A proline at the end of a strand, flanked by acidic residues and a patch of valines and glycines, marked the site on our target, a DUF211 domain-containing protein from Thermoproteaceae.

Here is the target's sequence: MSGGDEPLLRRVVLDVDAPSELEIIKLANELGRIKGVAAVYVKVEETDVGVLGLRIVMEGSIDFNEIRRVIEVNGAVIRSIDEVSVGEYILKG

We began with this 86-residue minibinder: SEEAKELAEELYEAGTKIFREELGISTDSYDIKILIIEILIIPIYKELQKATDEKTKELAAAINPVLLNMRREFKEAQKAEREAQQ

Computed backbone of the complex, before any changes:
């Protein structure tokens, strides 16, 4: 059965490159409005000319494609997916 | 999109021409290649913020991820070059 085959993410940690003038409060709010998102954390890890390096942590029951879409519509790009949890519980790893 | 990739590459090449022809700065080093991309990010993001028609908004939103990926590739190539010289 198709339609929703991709597992929903319980938790994800992302490394994101973004334009330096992107408002991280706005991005965090937009990510928070994705269906199934319970919490969003955004931290600026590095600043270069024109570019921010962001660490983004999200928890909930979330379609990853929606996360990528919101990030990319804001002119940013996911550099790496550093941690992923699926299923009801978050394992300590 | 393919259109965004073509425009990002054209913008990058235009930046390299300005550095070489107007400023007299070689674009052979990865530091300069990366800098060219970084200074392009700002005006493209400002176009995304200002755009009123959906096509321009979509294009501006798509160009910066391409530029950011090119920047990543140059940073990786720079790292590999340094390691090869050790």
């Amino acid at each position: 059965m198709s339609g929703g085959d991709e597992p929903l993410l319980r938790r994800v940690v992302l490394d994101v490159d973004a334009p330096s003038e992107l408002e991280i409060i706005k991005l965090a709010n937009e990510l928070g409005r994705i269906k199934g998102v319970a919490a969003v954390y955004v931290k600026v890890e590095e600043t270069d000319v024109g570019v921010l390096g962001l660490r983004i942590v999200m928890e909930g029951s979330i379609d990853f494609n929606e996360i990528r879409r919101v990030i990319e519509v804001n002119g940013a790009v996911i550099r790496s997916i550093d941690e992923v949890s699926v299923g009801e519980y978050i394992l300590k790893g | 999109s393919e259109e965004a990739k073509e425009l990002a590459e054209e913008l990058y090449e235009a930046g390299t021409k300005i550095f070489r022809e107007e400023l007299g700065i070689s674009t052979d080093s990865y530091d300069i290649k990366i800098l060219i991309i970084e200074i392009l990010i700002i005006p493209i993001y400002k176009e995304l913020q200002k755009a009123t028609d959906e096509k321009t908004k979509e294009l501006a939103a798509a160009i910066n991820p391409v530029l950011l990926n090119m920047r990543r590739e140059f940073k990786e190539a720079q790292k590999a070059e340094r390691e090869a010289q050790q």

The proline was the target's P19, and I41 and Y45 of the binder's second helix lay against it. The binder's third helix ran alongside, from the target's V73 toward its D17, D48 and R79. Every structure and binding effect that follows came from computation, with none measured in a laboratory.

## Design 1: N64→S

N64→S, in the third helix, was predicted to strengthen binding and became the running best. Asparagine had rested against the target's G75. Serine kept that contact and added a hydrogen bond to the glycine's backbone, probably because its short side chain placed a hydroxyl at a suitable distance.

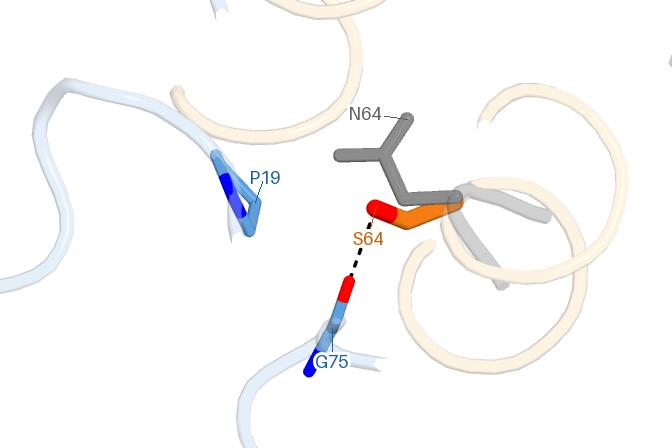
N64→S beside P19 and G75, with the old side chain gray, the new one orange and the target's residues blue. Throughout, dashed lines are the polar contacts of just the one model drawn; the text counts only contacts that most of the models share.

## Design 2: R71→Y

Further along that helix, R71→Y was predicted to weaken binding greatly and was dropped. Both side chains touched the target's V51, but neutral tyrosine gave up arginine's salt bridge to its D48. Although the binder's K75 took over that pairing, the second helix lost contacts with the target's P19, E21 and L22, suggesting a wider disturbance.

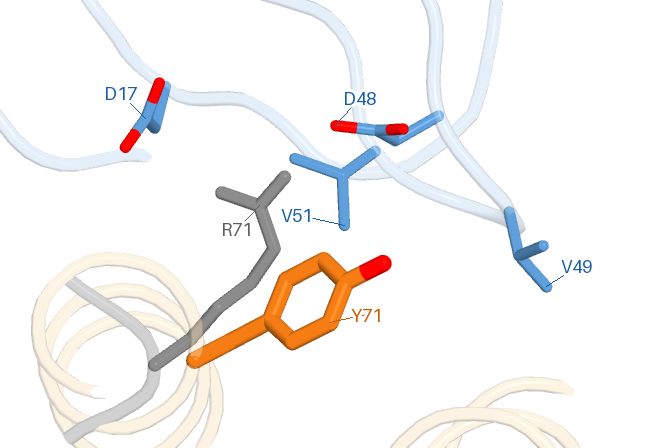
R71→Y with the target's D17, D48, V49 and V51.

## Design 3: N69→W

N69→W, also in the third helix, underperformed in silico and was set aside. Asparagine had only grazed the target's V77, and tryptophan found no lasting partner. The extra bulk bought nothing, though the contacts left the decline unexplained.

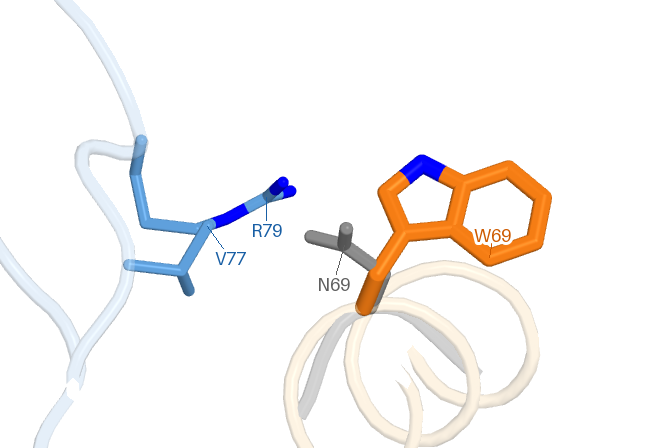
N69→W near the target's V77 and R79.

## Design 4: L48→H and R71→F

With L48→H in the second helix and R71→F in the third, the design was predicted to bind more weakly, and neither was kept. Leucine had sat against the target's N74, whereas histidine merely brushed it and neighbouring V73. Phenylalanine touched the target's D48 and V51 but could form no salt bridge. Either loss might have mattered.

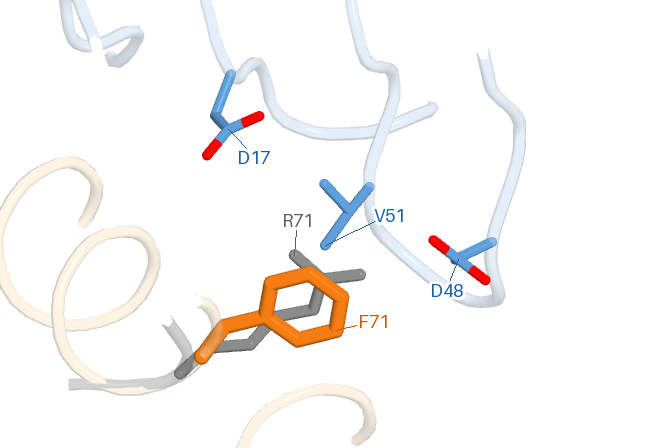
R71→F with the target's D17, D48 and V51.

## Design 5: A61→K and R71→I

The third-helix pair A61→K and R71→I was predicted to be harmful, leaving the running best unchanged. Lysine met the target's V73, as alanine had. Isoleucine scarcely reached the target's V51 and surrendered the salt bridge with its D48 to the binder's K75. That was a plausible cost, but the pair's effects could not be separated.

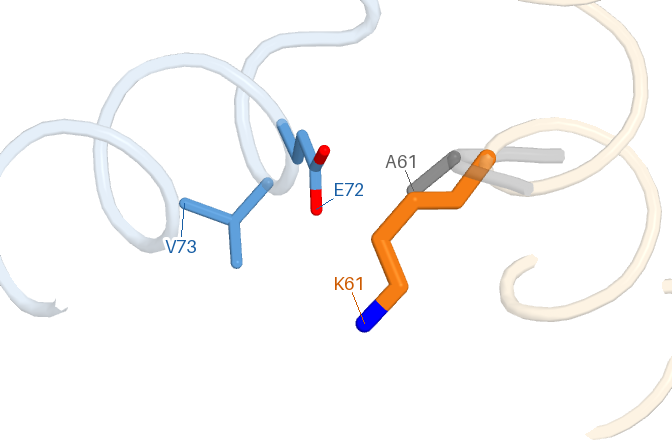
A61→K beside the target's E72 and V73.

## Design 6: R72→L

R72→L, in the third helix, was predicted to be harmless, but brought no gain and was not retained. Arginine had formed a salt bridge with the target's D17 while sitting close to its positively charged R79. Leucine kept only the packing against R79, so losing an attraction and a repulsion together may have evened out.

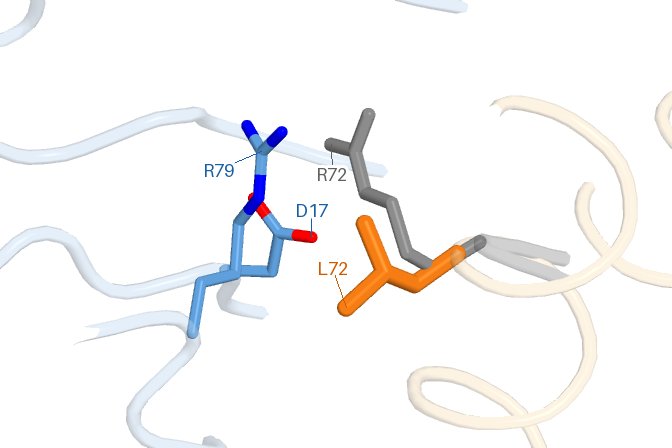
R72→L with the target's D17 and R79.

## Design 7: S64→L

S64→L was predicted to leave binding about the same, so serine stayed. Leucine lacked the hydrogen bond to the target's G75 but still touched that glycine and also reached its P19. Nonpolar contact with the proline ring perhaps made up the difference.

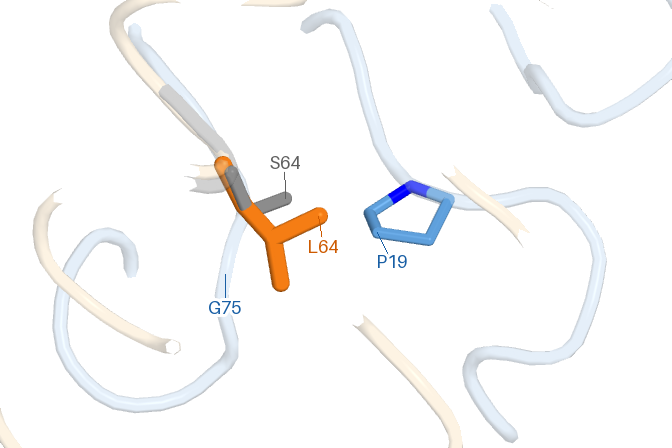
S64→L beside the target's P19 and G75.

## Design 8: L68→A

In the third helix, L68→A was predicted to be severely damaging and was discarded. Leucine had nestled among the target's D17, A18, V51, A76 and V77, spanning separate stretches of its chain. With alanine, the binder could not be placed reliably. A lone methyl group was presumably too small to fill this central space.

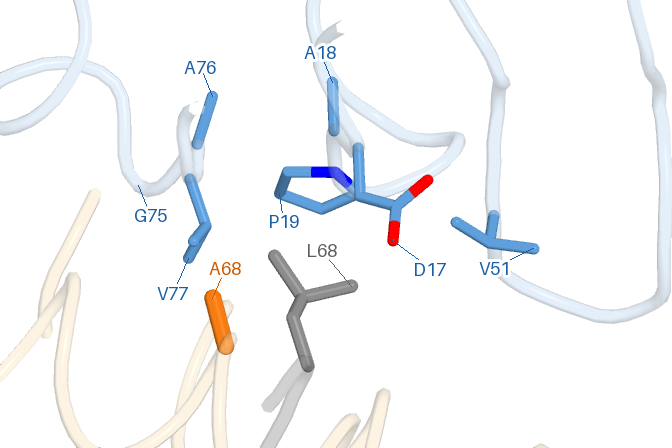
L68→A among the target's D17, A18, P19, V51, G75, A76 and V77.

## Design 9: E38→G

In the second helix, E38→G was predicted to strengthen binding greatly, and it joined S64 in the running best. Glutamate had leaned on the target's V49 with its negative charge close to the target's D48. Glycine only skimmed the V49 and G50 loop, while the binder's L35 gained contact with V49. Relief of repulsion, extra room, or both could explain the gain.

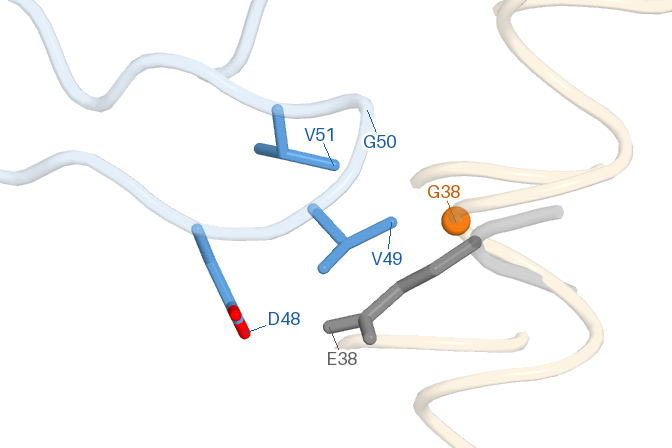
E38→G with the target's D48, V49, G50 and V51.

## Design 10: K46→N and L68→T

Combining K46→N in the second helix with L68→T in the third gave a design predicted to bind far more weakly, and it went no further. Asparagine lost lysine's faint contact with the target's E21. Threonine retained the target's D17 and V77 but no longer reached its A18, V51 or A76. The earlier alanine result pointed toward position 68, although K46→N was never tried alone.

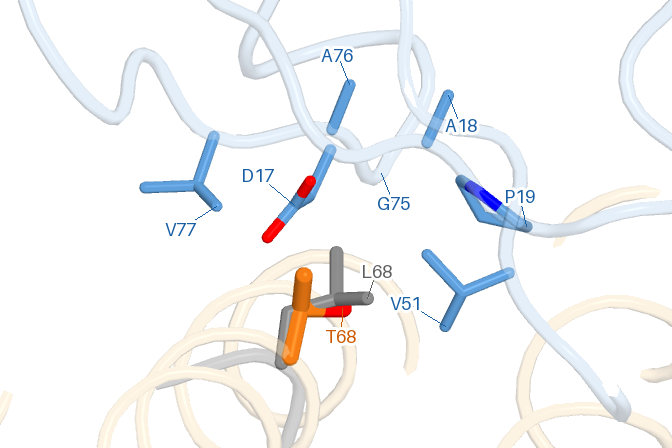
L68→T among the target's D17, A18, P19, V51, G75, A76 and V77.

## Design 11: Y45→P

Y45→P, in the second helix, was predicted to weaken binding and was rejected. Tyrosine had covered the target's P19, E21 and L22. Proline missed L22, and contacts elsewhere with the target's N74 and A76 disappeared. Being smaller and lacking a backbone amide hydrogen, proline may have both reduced packing and distorted the helix.

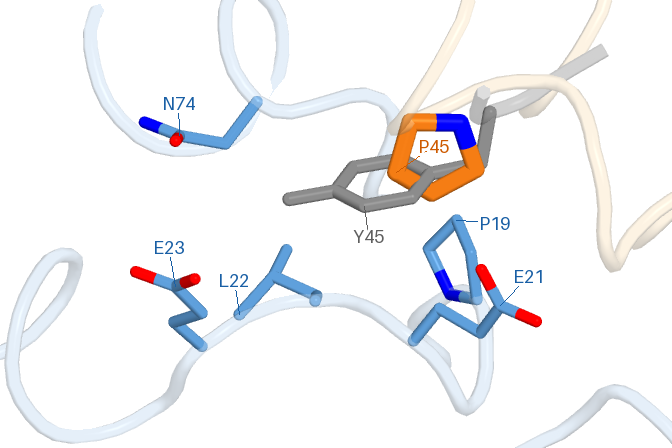
Y45→P with the target's P19, E21, L22, E23 and N74.

## Design 12: P65→R and R72→H

Together, P65→R and R72→H in the third helix outperformed the running best in silico by a wide margin, and both were carried forward. Proline had touched the target's G75 and V77. Arginine kept those, added the target's E72 and A76, and hydrogen-bonded to the backbone of E72. Removing proline may also have steadied the helix.

Histidine stayed against the target's R79, without the former charge repulsion or the salt bridge to its D17. That same R79 gained hydrogen bonds with the binder's N69 and L68, the latter a backbone interaction. The credit belonged to the pair.

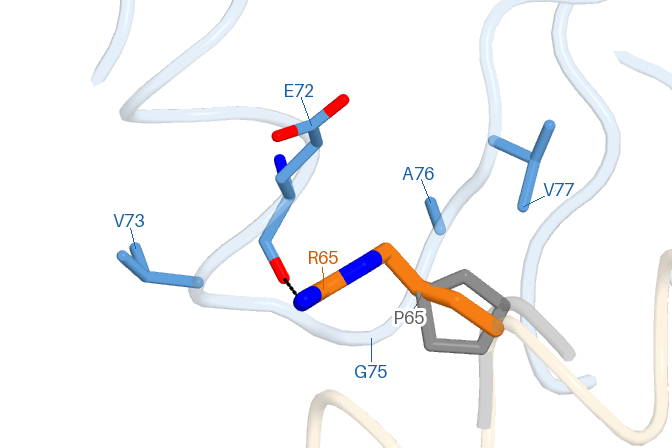
P65→R with the target's E72, V73, G75, A76 and V77.

## Design 13: R65→I

R65→I was predicted to be tolerated, with no advantage to displace arginine. Isoleucine still lay against the target's E72, G75 and V77, but lost the backbone hydrogen bond and the contact with its A76. Neither therefore seemed essential.

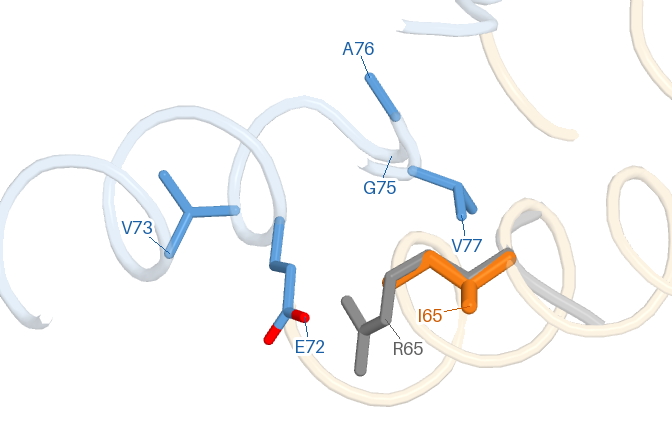
R65→I with the target's E72, V73, G75, A76 and V77.

## Design 14: L35→H

The second-helix substitution L35→H performed about as well as the running best in silico and was not adopted. Histidine met the target's V49 just as leucine had, suggesting that this contact could accommodate a more polar side chain.

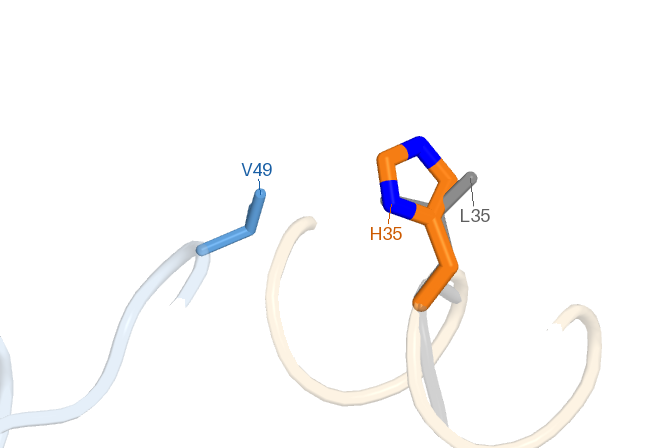
L35→H beside the target's V49.

## Design 15: Y45→F

Y45→F was predicted to be harmless but no better, and tyrosine remained. Phenylalanine covered the same target residues, P19, E21 and L22. The aromatic ring apparently did the work, with little help from the hydroxyl.

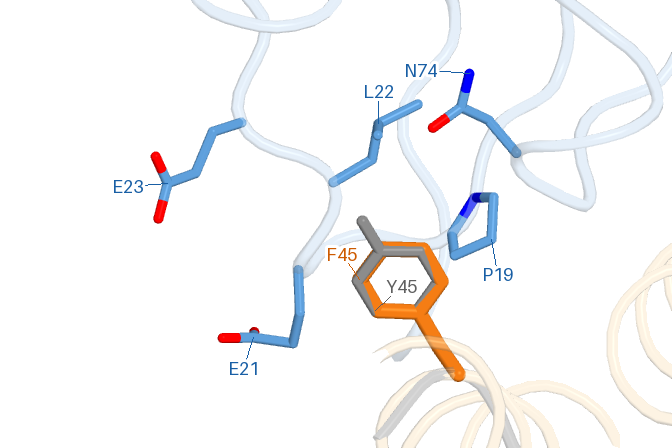
Y45→F with the target's P19, E21, L22, E23 and N74.

## Design 16: R71→Y

R71→Y came up again and was predicted to leave binding essentially unchanged, so arginine stayed. Tyrosine replaced the salt bridge to the target's D48 with a hydrogen bond and packed against both D48 and V51, while the binder's K75 paired with D48.

Why had design 2 fared so differently? The binder now carried G38, R65 and H72, and its second helix held its contacts around the target's P19. A better-supported interface may have absorbed the substitution.

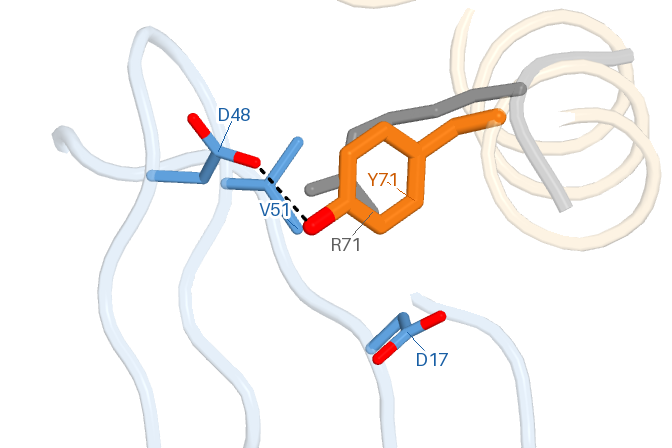
R71→Y with the target's D17, D48 and V51.

## Design 17: S64→L

Repeated on the newer running best, S64→L was predicted to be tolerated without gain, and serine again stayed. Leucine once more traded the hydrogen bond to the target's G75 for contact with its P19, an apparently even exchange in both backgrounds.

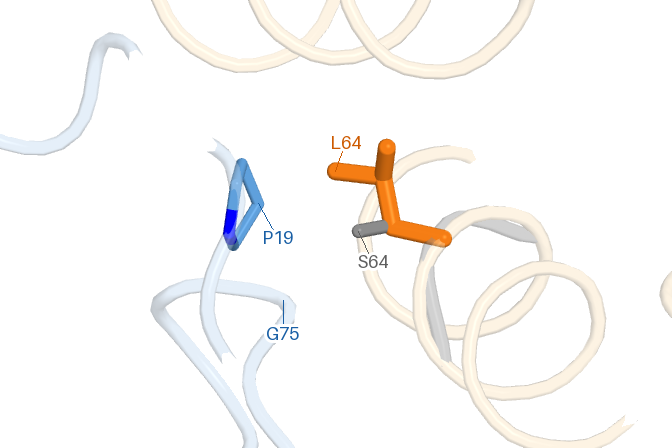
S64→L beside the target's P19 and G75.

## Design 18: G38→I

With G38→I in the second helix, the design was predicted to bind more weakly, so glycine was retained. Isoleucine pressed against the target's V49, which glycine had hardly touched, but the binder's L35, I42 and L68 lost contact with the target's V49, G50 and D17, respectively. Since isoleucine carries no charge, its bulk probably held the helix away from the loop.

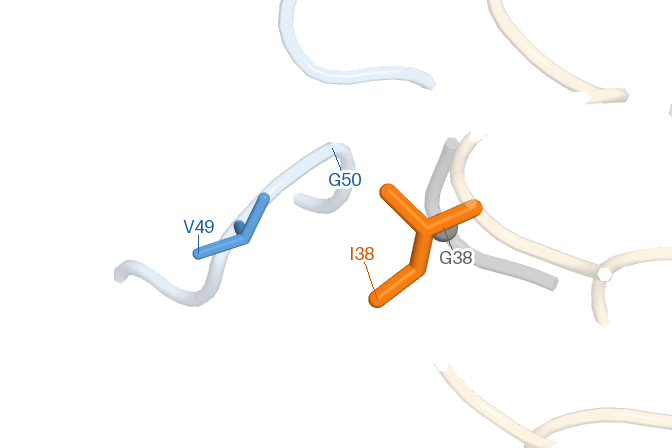
G38→I beside the target's V49 and G50.

## What this target wanted

The best design overall was design 12, carrying E38→G, N64→S, P65→R and R72→H. Its interface was modelled with confidence, and it was predicted to bind far more tightly than the starting design.

Its sequence was: SEEAKELAEELYEAGTKIFREELGISTDSYDIKILIIGILIIPIYKELQKATDEKTKELAAAISRVLLNMRHEFKEAQKAEREAQQ

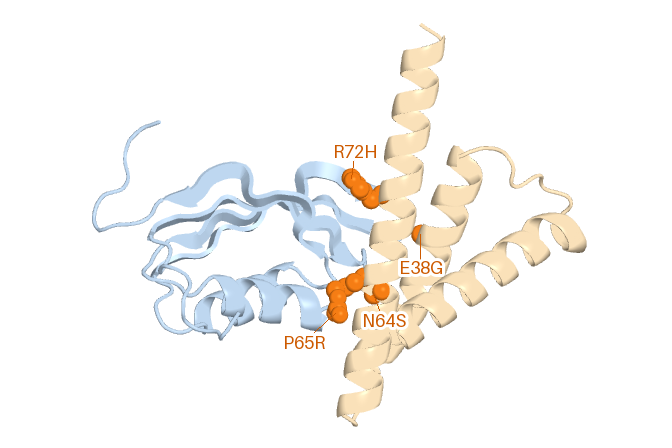
The whole final complex, with the target pale blue, the binder pale orange and the side chains that differ from the start as orange spheres.

So what did the predictions favor? At the centre, they favored a substantial hydrophobic side chain, leucine, at binder position 68, among the target's A18, V51, A76 and V77. On the second helix, they favored an aromatic ring at 45 over the target's P19, E21 and L22, and glycine at 38 beside its V49 loop.

Along the third helix, serine or leucine suited position 64 beside the target's G75. Arginine or isoleucine suited 65, in combination with histidine at 72 against the target's R79. Arginine was the dependable choice at 71, opposite the target's D48, with tyrosine matching it only in the later background.

The predictions argued against small side chains at binder position 68, proline at 45, tryptophan at 69, and acidic or bulky residues at 38. They also suggested judging each substitution in its setting, because the same tyrosine at 71 was predicted to be very damaging in one binder and harmless in another.